The target is an AsnC/Lrp ligand binding domain-containing transcription regulator from the TACK group.

Target sequence: MILVSACVLIRTSHGKFKEAVERIQQIKGVARVFPVLGRYDAVADVECPSISELGSTVVRISRLAGVVFTETLVEVQKQE

Starting antibody Fv, numbered sequentially along each chain: VH: QVQLVQSGAEVKKPGASVKVSCKGSGYDFTDKPIHWVRQAPGQRLEWIGEISPLFGTARYNQKFKGRVTLTVDISASTAYMELSSLRSEDTAVYYCARLTHTFTQTFIWGQGTLVTVSS VL: DVVMTQSPLSLPVTPGEPASISCRSSQSLDDDDGDTDLNWYLQKPGQSPQLLIYGVSNRASGVPDRFSGSGSGTDFTLKISRVEAEDVGVYYCMQYLDLRMTFGQGTKVEIK

Folding the sequences together gives this model.
Amino acid sequence: MILVSACVLIRTSHGKFKEAVERIQQIKGVARVFPVLGRYDAVADVECPSISELGSTVVRISRLAGVVFTETLVEVQKQE
Amino acid sequence: QVQLVQSGAEVKKPGASVKVSCKGSGYDFTDKPIHWVRQAPGQRLEWIGEISPLFGTARYNQKFKGRVTLTVDISASTAYMELSSLRSEDTAVYYCARLTHTFTQTFIWGQGTLVTVSS
Amino acid sequence: DVVMTQSPLSLPVTPGEPASISCRSSQSLDDDDGDTDLNWYLQKPGQSPQLLIYGVSNRASGVPDRFSGSGSGTDFTLKISRVEAEDVGVYYCMQYLDLRMTFGQGTKVEIK
């Protein structure tokens, strides 16, 4: 099975950080999520079977209560 | 490969406490929460609660009304379920389970721990 | 909380014959994206639950073709096209919509 890999940068609203991260841990396609310091509050490693399903995973993350902003960095895959 | 290995069977008297362990291997223990489920003889599987090792945050089924405590030891990659004020109806097989990190699977289960509560 | 109701609760079968197990939820299991995470487990005597079907209709790795799942919304079905002796055990439907595992009562399948 060929997986599409991405890194989702997540900013959460004040007071919602832990709840949001713990919910993201349980979303399909999310391999892991961890806190960070900086412009974002967390990073999620996402692995999905297609770009379409990656999009669905990103939408599920972005719709959670407490998630203010996301930025998705899709891994450039070697062709051949 | 991802495995969950639980502590051995226990026999307890009513009113005592039991602490069941669940050791995870083959993955970074903080990546996914650990769920606890039990099955009394002839009964359906019953969700007890879950704990996220990342923050140590637990959620509980209200049926257990503060009798259960979920904890983790990250350095040992081990989750614990402690059930206090045991009653005969708490006799069951207790399972830990972990969400998969793959898109296509739901849970990986421990082998189960029989807890027998008898007078 | 979501309530999962299975029928029948006991299902004696003759080897080689089909079996069908129903699961009904108290609310729709479709999430906001139209996905449905209704799973089926088999618990053989003395063993932990084994995943059979995930996402309503997808067979888990190593599960024989005689197992199939279908349904949507609140009504779901597991079918075994030809029951074999190794298929005995208790079958559970399970959902995980609101980060809680909720199981049906179980359907005990046994050879008569």

All structures and effects described here are computed by a structural model, plausible but not verified by measurement.

## Mutant 1

VH Thr30→Ala, Phe55→Arg and Leu99→His, with VL Asp37→Asn, cause a large predicted loss of affinity. The mutant cannot be placed reliably, so only the old contacts offer clues. VH Phe55 in CDR-H2 lies against target Phe17, Lys18, Val21, Glu22 and Pro35, a partly hydrophobic patch that probably suits arginine poorly. VL Asn37 also lacks the charge that pairs with target Lys28.

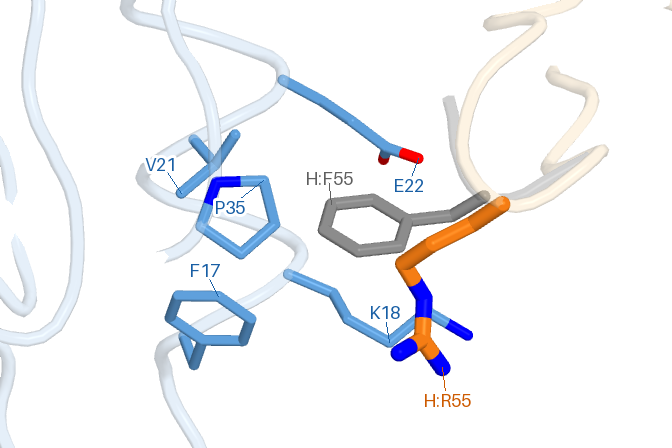
VH Phe55→Arg laid onto the earlier pose, with the old side chain gray, the new one orange, and target Phe17, Lys18, Val21, Glu22 and Pro35 blue. Throughout, dashed lines are the polar contacts of just the one model drawn; the text counts only contacts that most of the models share.

## Mutant 2

With VH Arg59→Asn and VL Asp33→Phe, predicted affinity increases. In CDR-L1, VL residue 33 trades salt bridges with target Arg60 and Arg63 for packing against Ser56, Val59 and Arg60. VH residue 59 loses only a marginal contact, and VH Thr102 now meets target Val30. Burying nonpolar helix surface may explain the gain, though neither mutation is tested alone. This mutant becomes the incumbent.

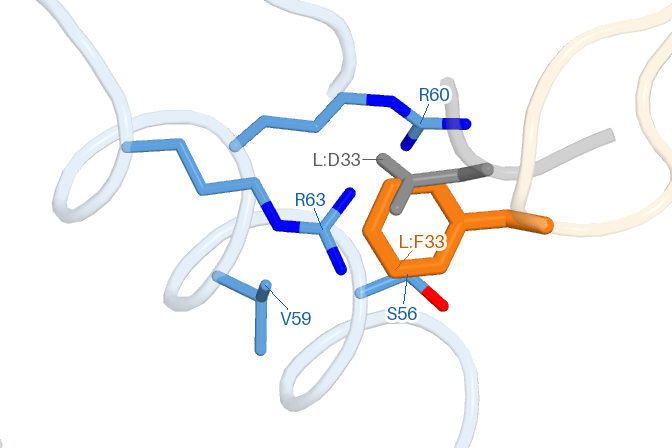
VL Asp33→Phe beside target Ser56, Val59, Arg60 and Arg63.

## Mutant 3

VH Leu54→Tyr and Gln105→Leu sharply reduce predicted binding. The tyrosine still rests on target Pro35, but VH Leu105 gives up the glutamine's packing against target Lys28. Contacts with target Arg23 and Arg63 vanish elsewhere, suggesting a wider disturbance.

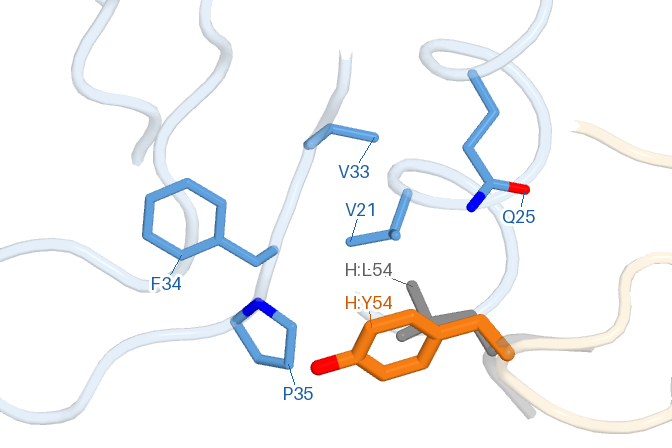
VH Leu54→Tyr near target Val21, Gln25 and Pro35.

## Mutant 4

VH Thr102→Leu and VL Tyr96→Phe leave predicted binding essentially unchanged. The threonine's contact with target Val30 and the tyrosine's hydrogen bond to target Gln26 disappear, perhaps offset by new packing on target Gln25 and Ala31. The incumbent stays.

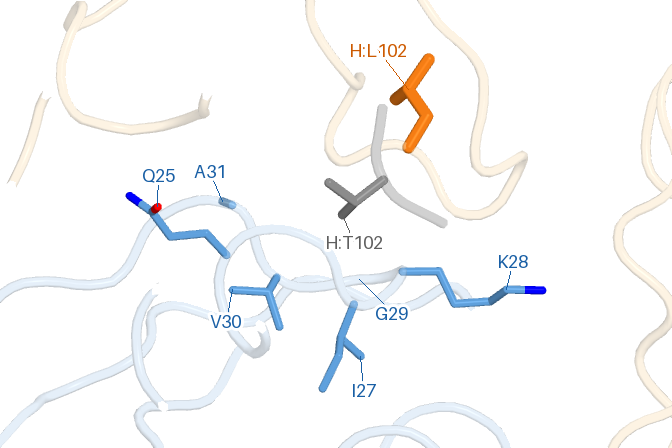
VH Thr102→Leu near target Gly29, Val30 and Ala31.

## Mutant 5

Combining VH Ser52→Thr, Phe55→Trp, Leu99→Ile and Phe103→Tyr makes little difference to predicted affinity. The new aromatic rings cover the same target patches as the old ones, so both sites appear to tolerate a larger ring. VH residue 52 loses its hydrogen bond to target Gln25, while VH Trp55 adds one to the backbone of target Lys18. Nothing is carried forward.

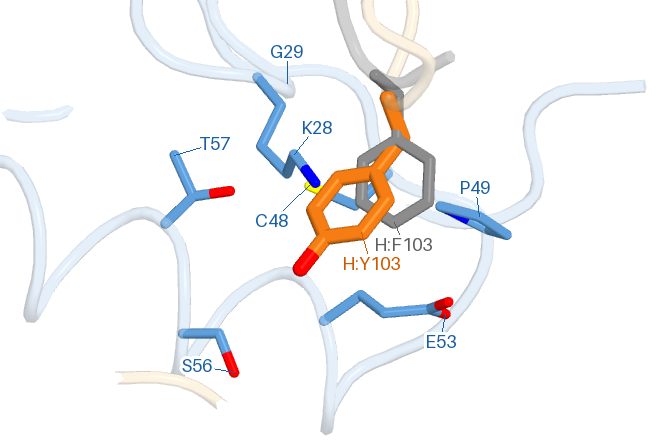
VH Phe103→Tyr against target Lys28, Cys48, Pro49 and Glu53.

## Mutant 6

After VH Pro33→Asn, Thr57→Glu and Phe103→Tyr, plus VL Asp32→Ser, predicted affinity decreases. VH Glu57 forms a salt bridge with target Lys18, but brings negative charge close to target Glu22, the threonine's hydrogen-bond partner. VH Asn33 only grazes target Gln26, and VL Ser32 drops the salt bridge to target Arg63. Repulsion and lost contacts may both contribute.

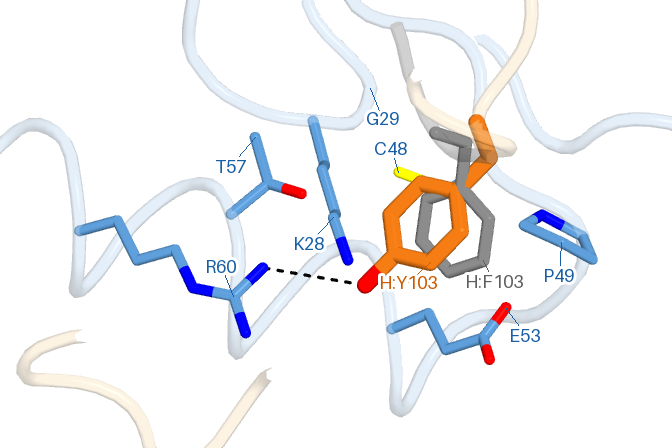
VH Phe103→Tyr with target Lys28, Pro49, Glu53 and Arg60.

## Mutant 7

VH Thr57→Arg with VL Asp31→Glu yields neither a predicted gain nor a loss. The arginine forms a salt bridge with target Glu22, whereas the longer VL Glu31 no longer pairs with target Arg60. These effects may cancel, and the incumbent remains.

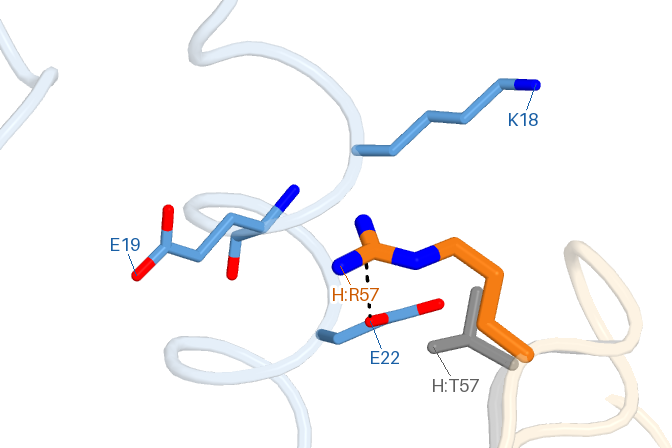
VH Thr57→Arg beside target Lys18, Glu19 and Glu22.

## Mutant 8

VH Thr102→Tyr and VL Asp35→Pro reduce predicted binding. The tyrosine contacts target Leu3 in place of Val30. Proline removes the CDR-L1 carboxylate that bridges target Lys28 and Arg60, and VL Phe33 also slips off that arginine. Leaving this basic patch less well matched is a likely cost.

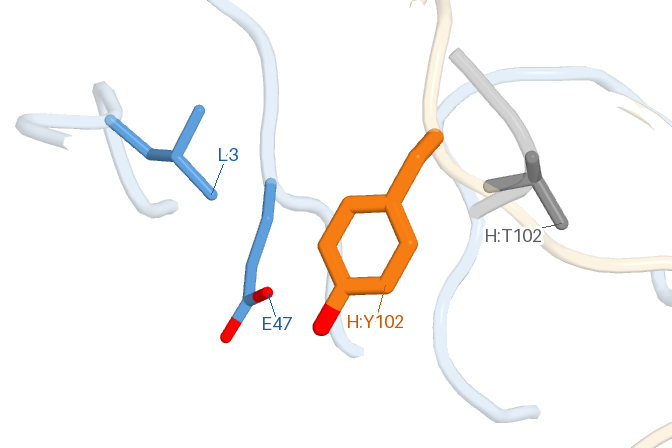
VH Thr102→Tyr near target Leu3 and Glu47, with the old binder laid onto the new pose.

## Mutant 9

VH Lys32→Met and Gln105→Tyr bring a predicted loss. The CDR-H1 lysine donates hydrogen bonds to the target backbone at Gln25 and Val30. Methionine cannot do this, and leans on target Ala31 instead. VH Tyr105 also loses the packing on target Lys28, so either mutation could be responsible.

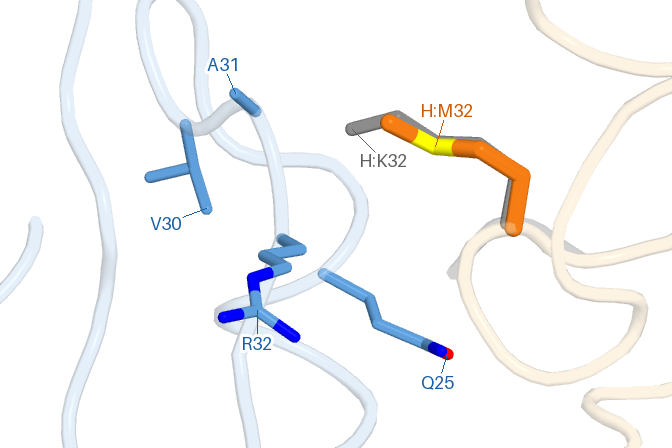
VH Lys32→Met among target Gln25, Val30, Ala31 and Arg32.

## Mutant 10

With VH Asp31→Ser and His101→Gly, and VL Asp32→Glu and Tyr96→Phe, predicted affinity holds about level. VH residue 31 stops packing on target Arg32 but still bonds to target Gln25 through its backbone, which may explain the tolerance. VL Glu32 preserves the salt bridge to target Arg63, and VH His101 has no stable contact to lose. The incumbent is retained.

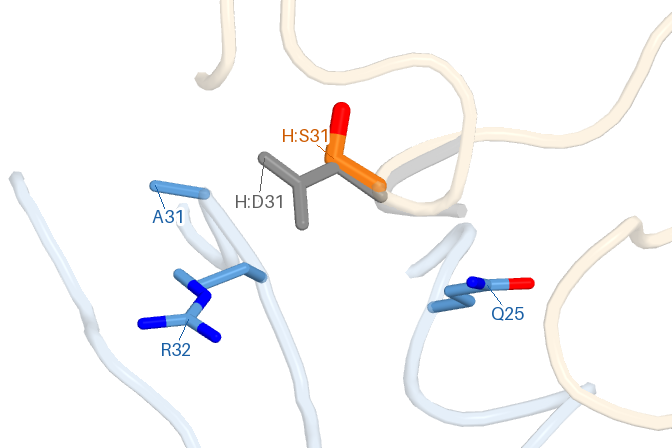
VH Asp31→Ser beside target Gln25, Ala31 and Arg32.

## Mutant 11

When VH Phe55→Tyr joins VH Phe103→Lys, predicted binding is reduced. The tyrosine keeps target Lys18 and Glu22 but leaves the nonpolar Phe17, Val21 and Pro35, possibly because its hydroxyl is hard to bury. In CDR-H3, lysine fails to replace the ring's packing against target Lys28, Cys48, Pro49 and Glu53.

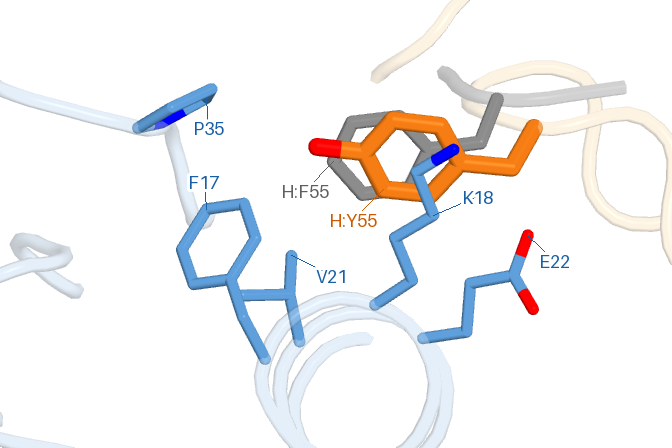
VH Phe55→Tyr with target Phe17, Lys18, Val21, Glu22 and Pro35.

## Mutant 12

VH Pro33→Ala and Thr57→Ser lower predicted affinity. Alanine no longer reaches target Gln26, and serine keeps the hydrogen bond to target Glu22 without the threonine's packing. Both mutations remove carbon atoms, suggesting that close fit matters even along this polar helix face.

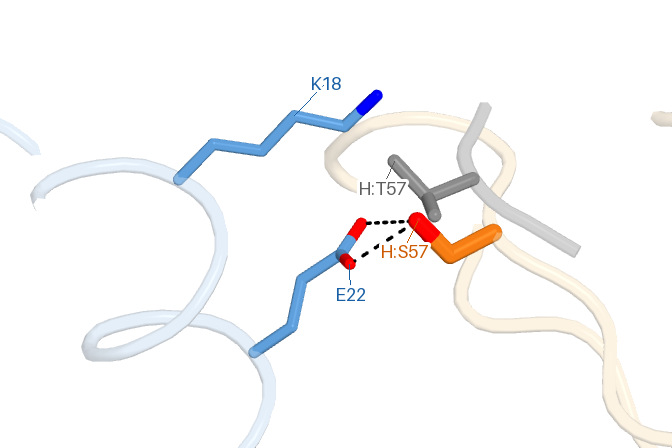
VH Thr57→Ser beside target Lys18 and Glu22.

## Mutant 13

VH Asp31→Ser, Asn59→Arg and His101→Gly, with VL Asp32→Glu, leave predicted binding much the same. The hydrogen bond from the VH residue 31 backbone to target Gln25 persists, as does the salt bridge to target Arg63. The restored VH Arg59 finds no lasting partner, hinting that this position matters little. The incumbent stands.

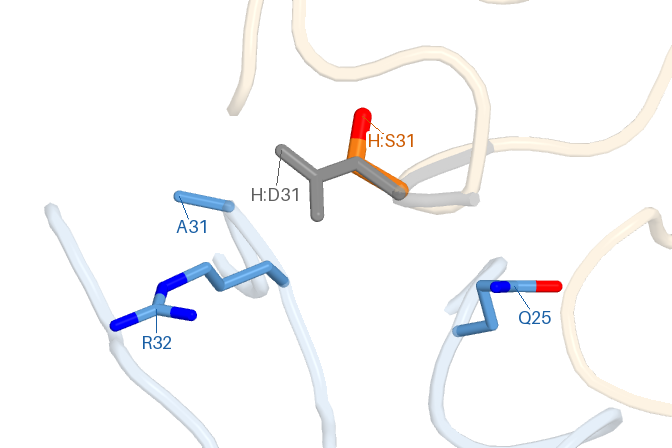
VH Asp31→Ser near target Gln25, Ala31 and Arg32.

## Mutant 14

The pair VH Thr102→Leu and Phe103→Glu produces a predicted loss. Glutamate abandons the ring's packing site, where target Glu53 may repel it, and new hydrogen bonds elsewhere to target Gln26 and Glu47 do not compensate. Since VH Leu102 is tolerated in mutant 4, the missing ring is the likelier cause.

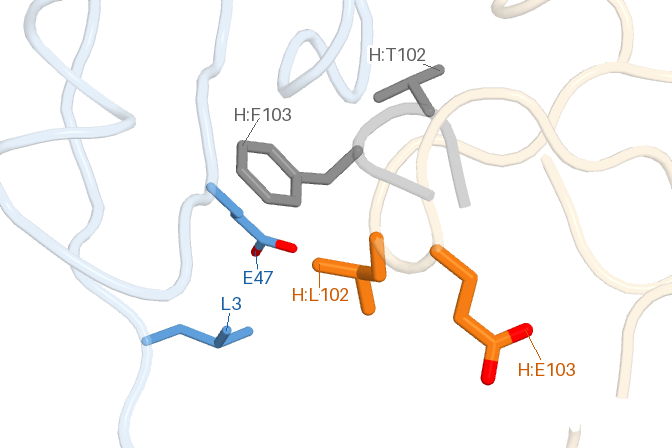
VH Thr102→Leu and Phe103→Glu near target Leu3 and Glu47, with the old binder laid onto the new pose.

## Mutant 15

VH Thr100→Ser and His101→Gly improve predicted binding. Neither of the old CDR-H3 residues holds a stable contact. The glycine just brushes target Ala31, and VH Pro33 adds packing on target Gln25. These contacts do not clearly explain the gain, particularly as the same glycine appears in mutants 10 and 13 without one. This is the new incumbent.

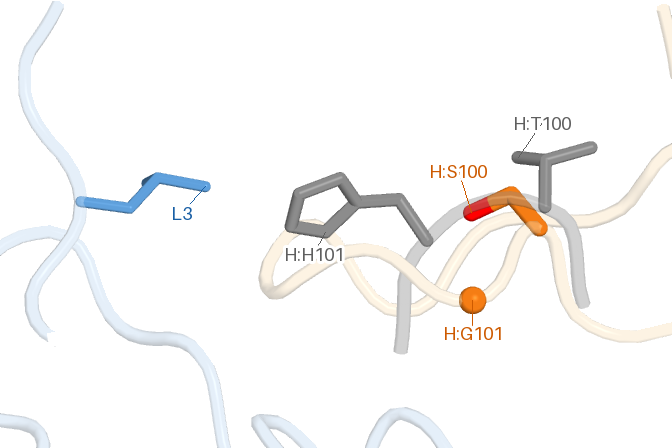
VH His101→Gly and Thr100→Ser with target Leu3.

## Mutant 16

VH Pro33→Gln and Ser100→Thr, with VL Asp32→Glu and Tyr96→Phe, give a predicted gain. In CDR-H1, VH Gln33 keeps the packing on target Gln25 and Gln26 and adds hydrogen bonds to Gln25 and the Glu22 backbone. These plausibly outweigh the losses, which include the VL links to target Arg63 and Gln26 and the bond from VH Ser52 to target Gln25. No single mutation is isolated, and all four pass into the incumbent.

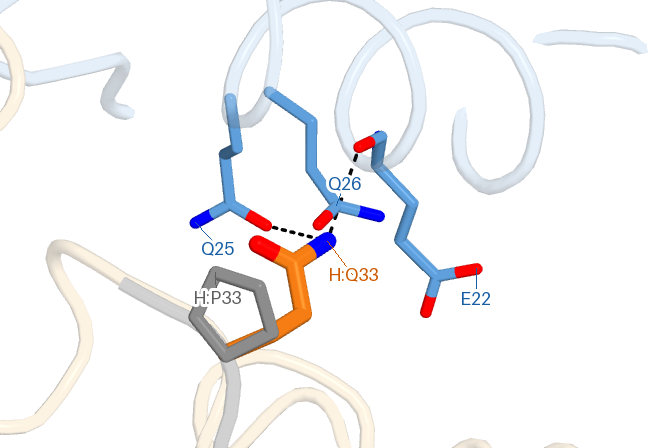
VH Pro33→Gln against target Glu22, Gln25 and Gln26.

## Mutant 17

With VH Leu99→Gly, Gly101→Leu and Phe103→Leu, plus VL Leu99→Val, predicted affinity decreases steeply. No reliable complex emerges, so the new contacts are unknown. The mutations shrink side chains that rest on target Gln26, the Pro49 patch and Arg23, while adding bulk near target Ala31. Lost packing and crowding are both possible causes.

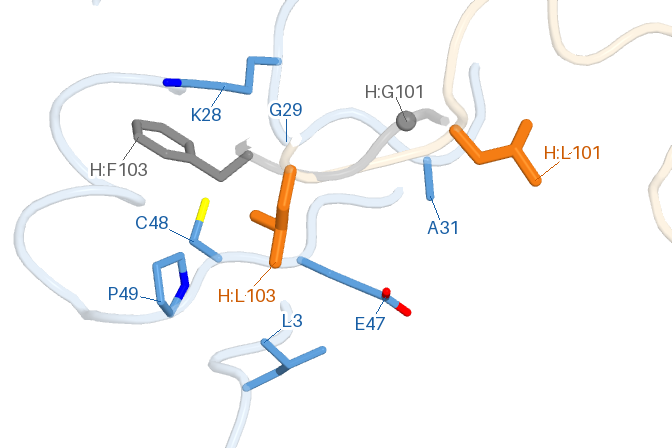
VH Phe103→Leu and Gly101→Leu near target Lys28, Ala31, Cys48 and Pro49.

## The final design

Mutant 16 ranks highest, with predicted binding greatly improved over the start. It carries VH Pro33→Gln, Arg59→Asn and His101→Gly, and VL Asp32→Glu, Asp33→Phe and Tyr96→Phe.

Final sequence: VH: QVQLVQSGAEVKKPGASVKVSCKGSGYDFTDKQIHWVRQAPGQRLEWIGEISPLFGTANYNQKFKGRVTLTVDISASTAYMELSSLRSEDTAVYYCARLTGTFTQTFIWGQGTLVTVSS VL: DVVMTQSPLSLPVTPGEPASISCRSSQSLDDEFGDTDLNWYLQKPGQSPQLLIYGVSNRASGVPDRFSGSGSGTDFTLKISRVEAEDVGVYYCMQFLDLRMTFGQGTKVEIK

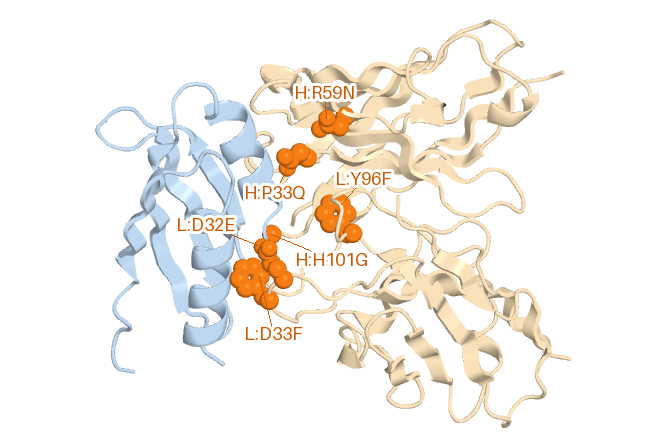
The final complex, with the target pale blue, the binder pale orange and side chains that differ from the start as orange spheres.

The predictions favor aromatic side chains at three sites: VH Phe55 on target Phe17 and Val21, VH Phe103 on the target patch around Cys48 and Pro49, and VL Phe33 along target Val59 and Arg60. Tryptophan at VH 55 and tyrosine at VH 103 appear tolerable.

Around target Glu22, Gln25 and Gln26, they favor close-fitting hydrogen-bond partners, namely VH Lys32, Gln33, His35 and Thr57, with VH Leu54 and Gln105 retained on either side. Target Lys28 and Arg60 are matched by the acidic VL Asp31, Asp35 and Asp37.

Because every mutant combines changes, the warnings are inferences. The predictions argue against charged residues at VH 55 or 103, an acid at VH 57 beside target Glu22, trimming VH 33 and 57 together, and removing the charged groups of VH Lys32 or VL Asp35.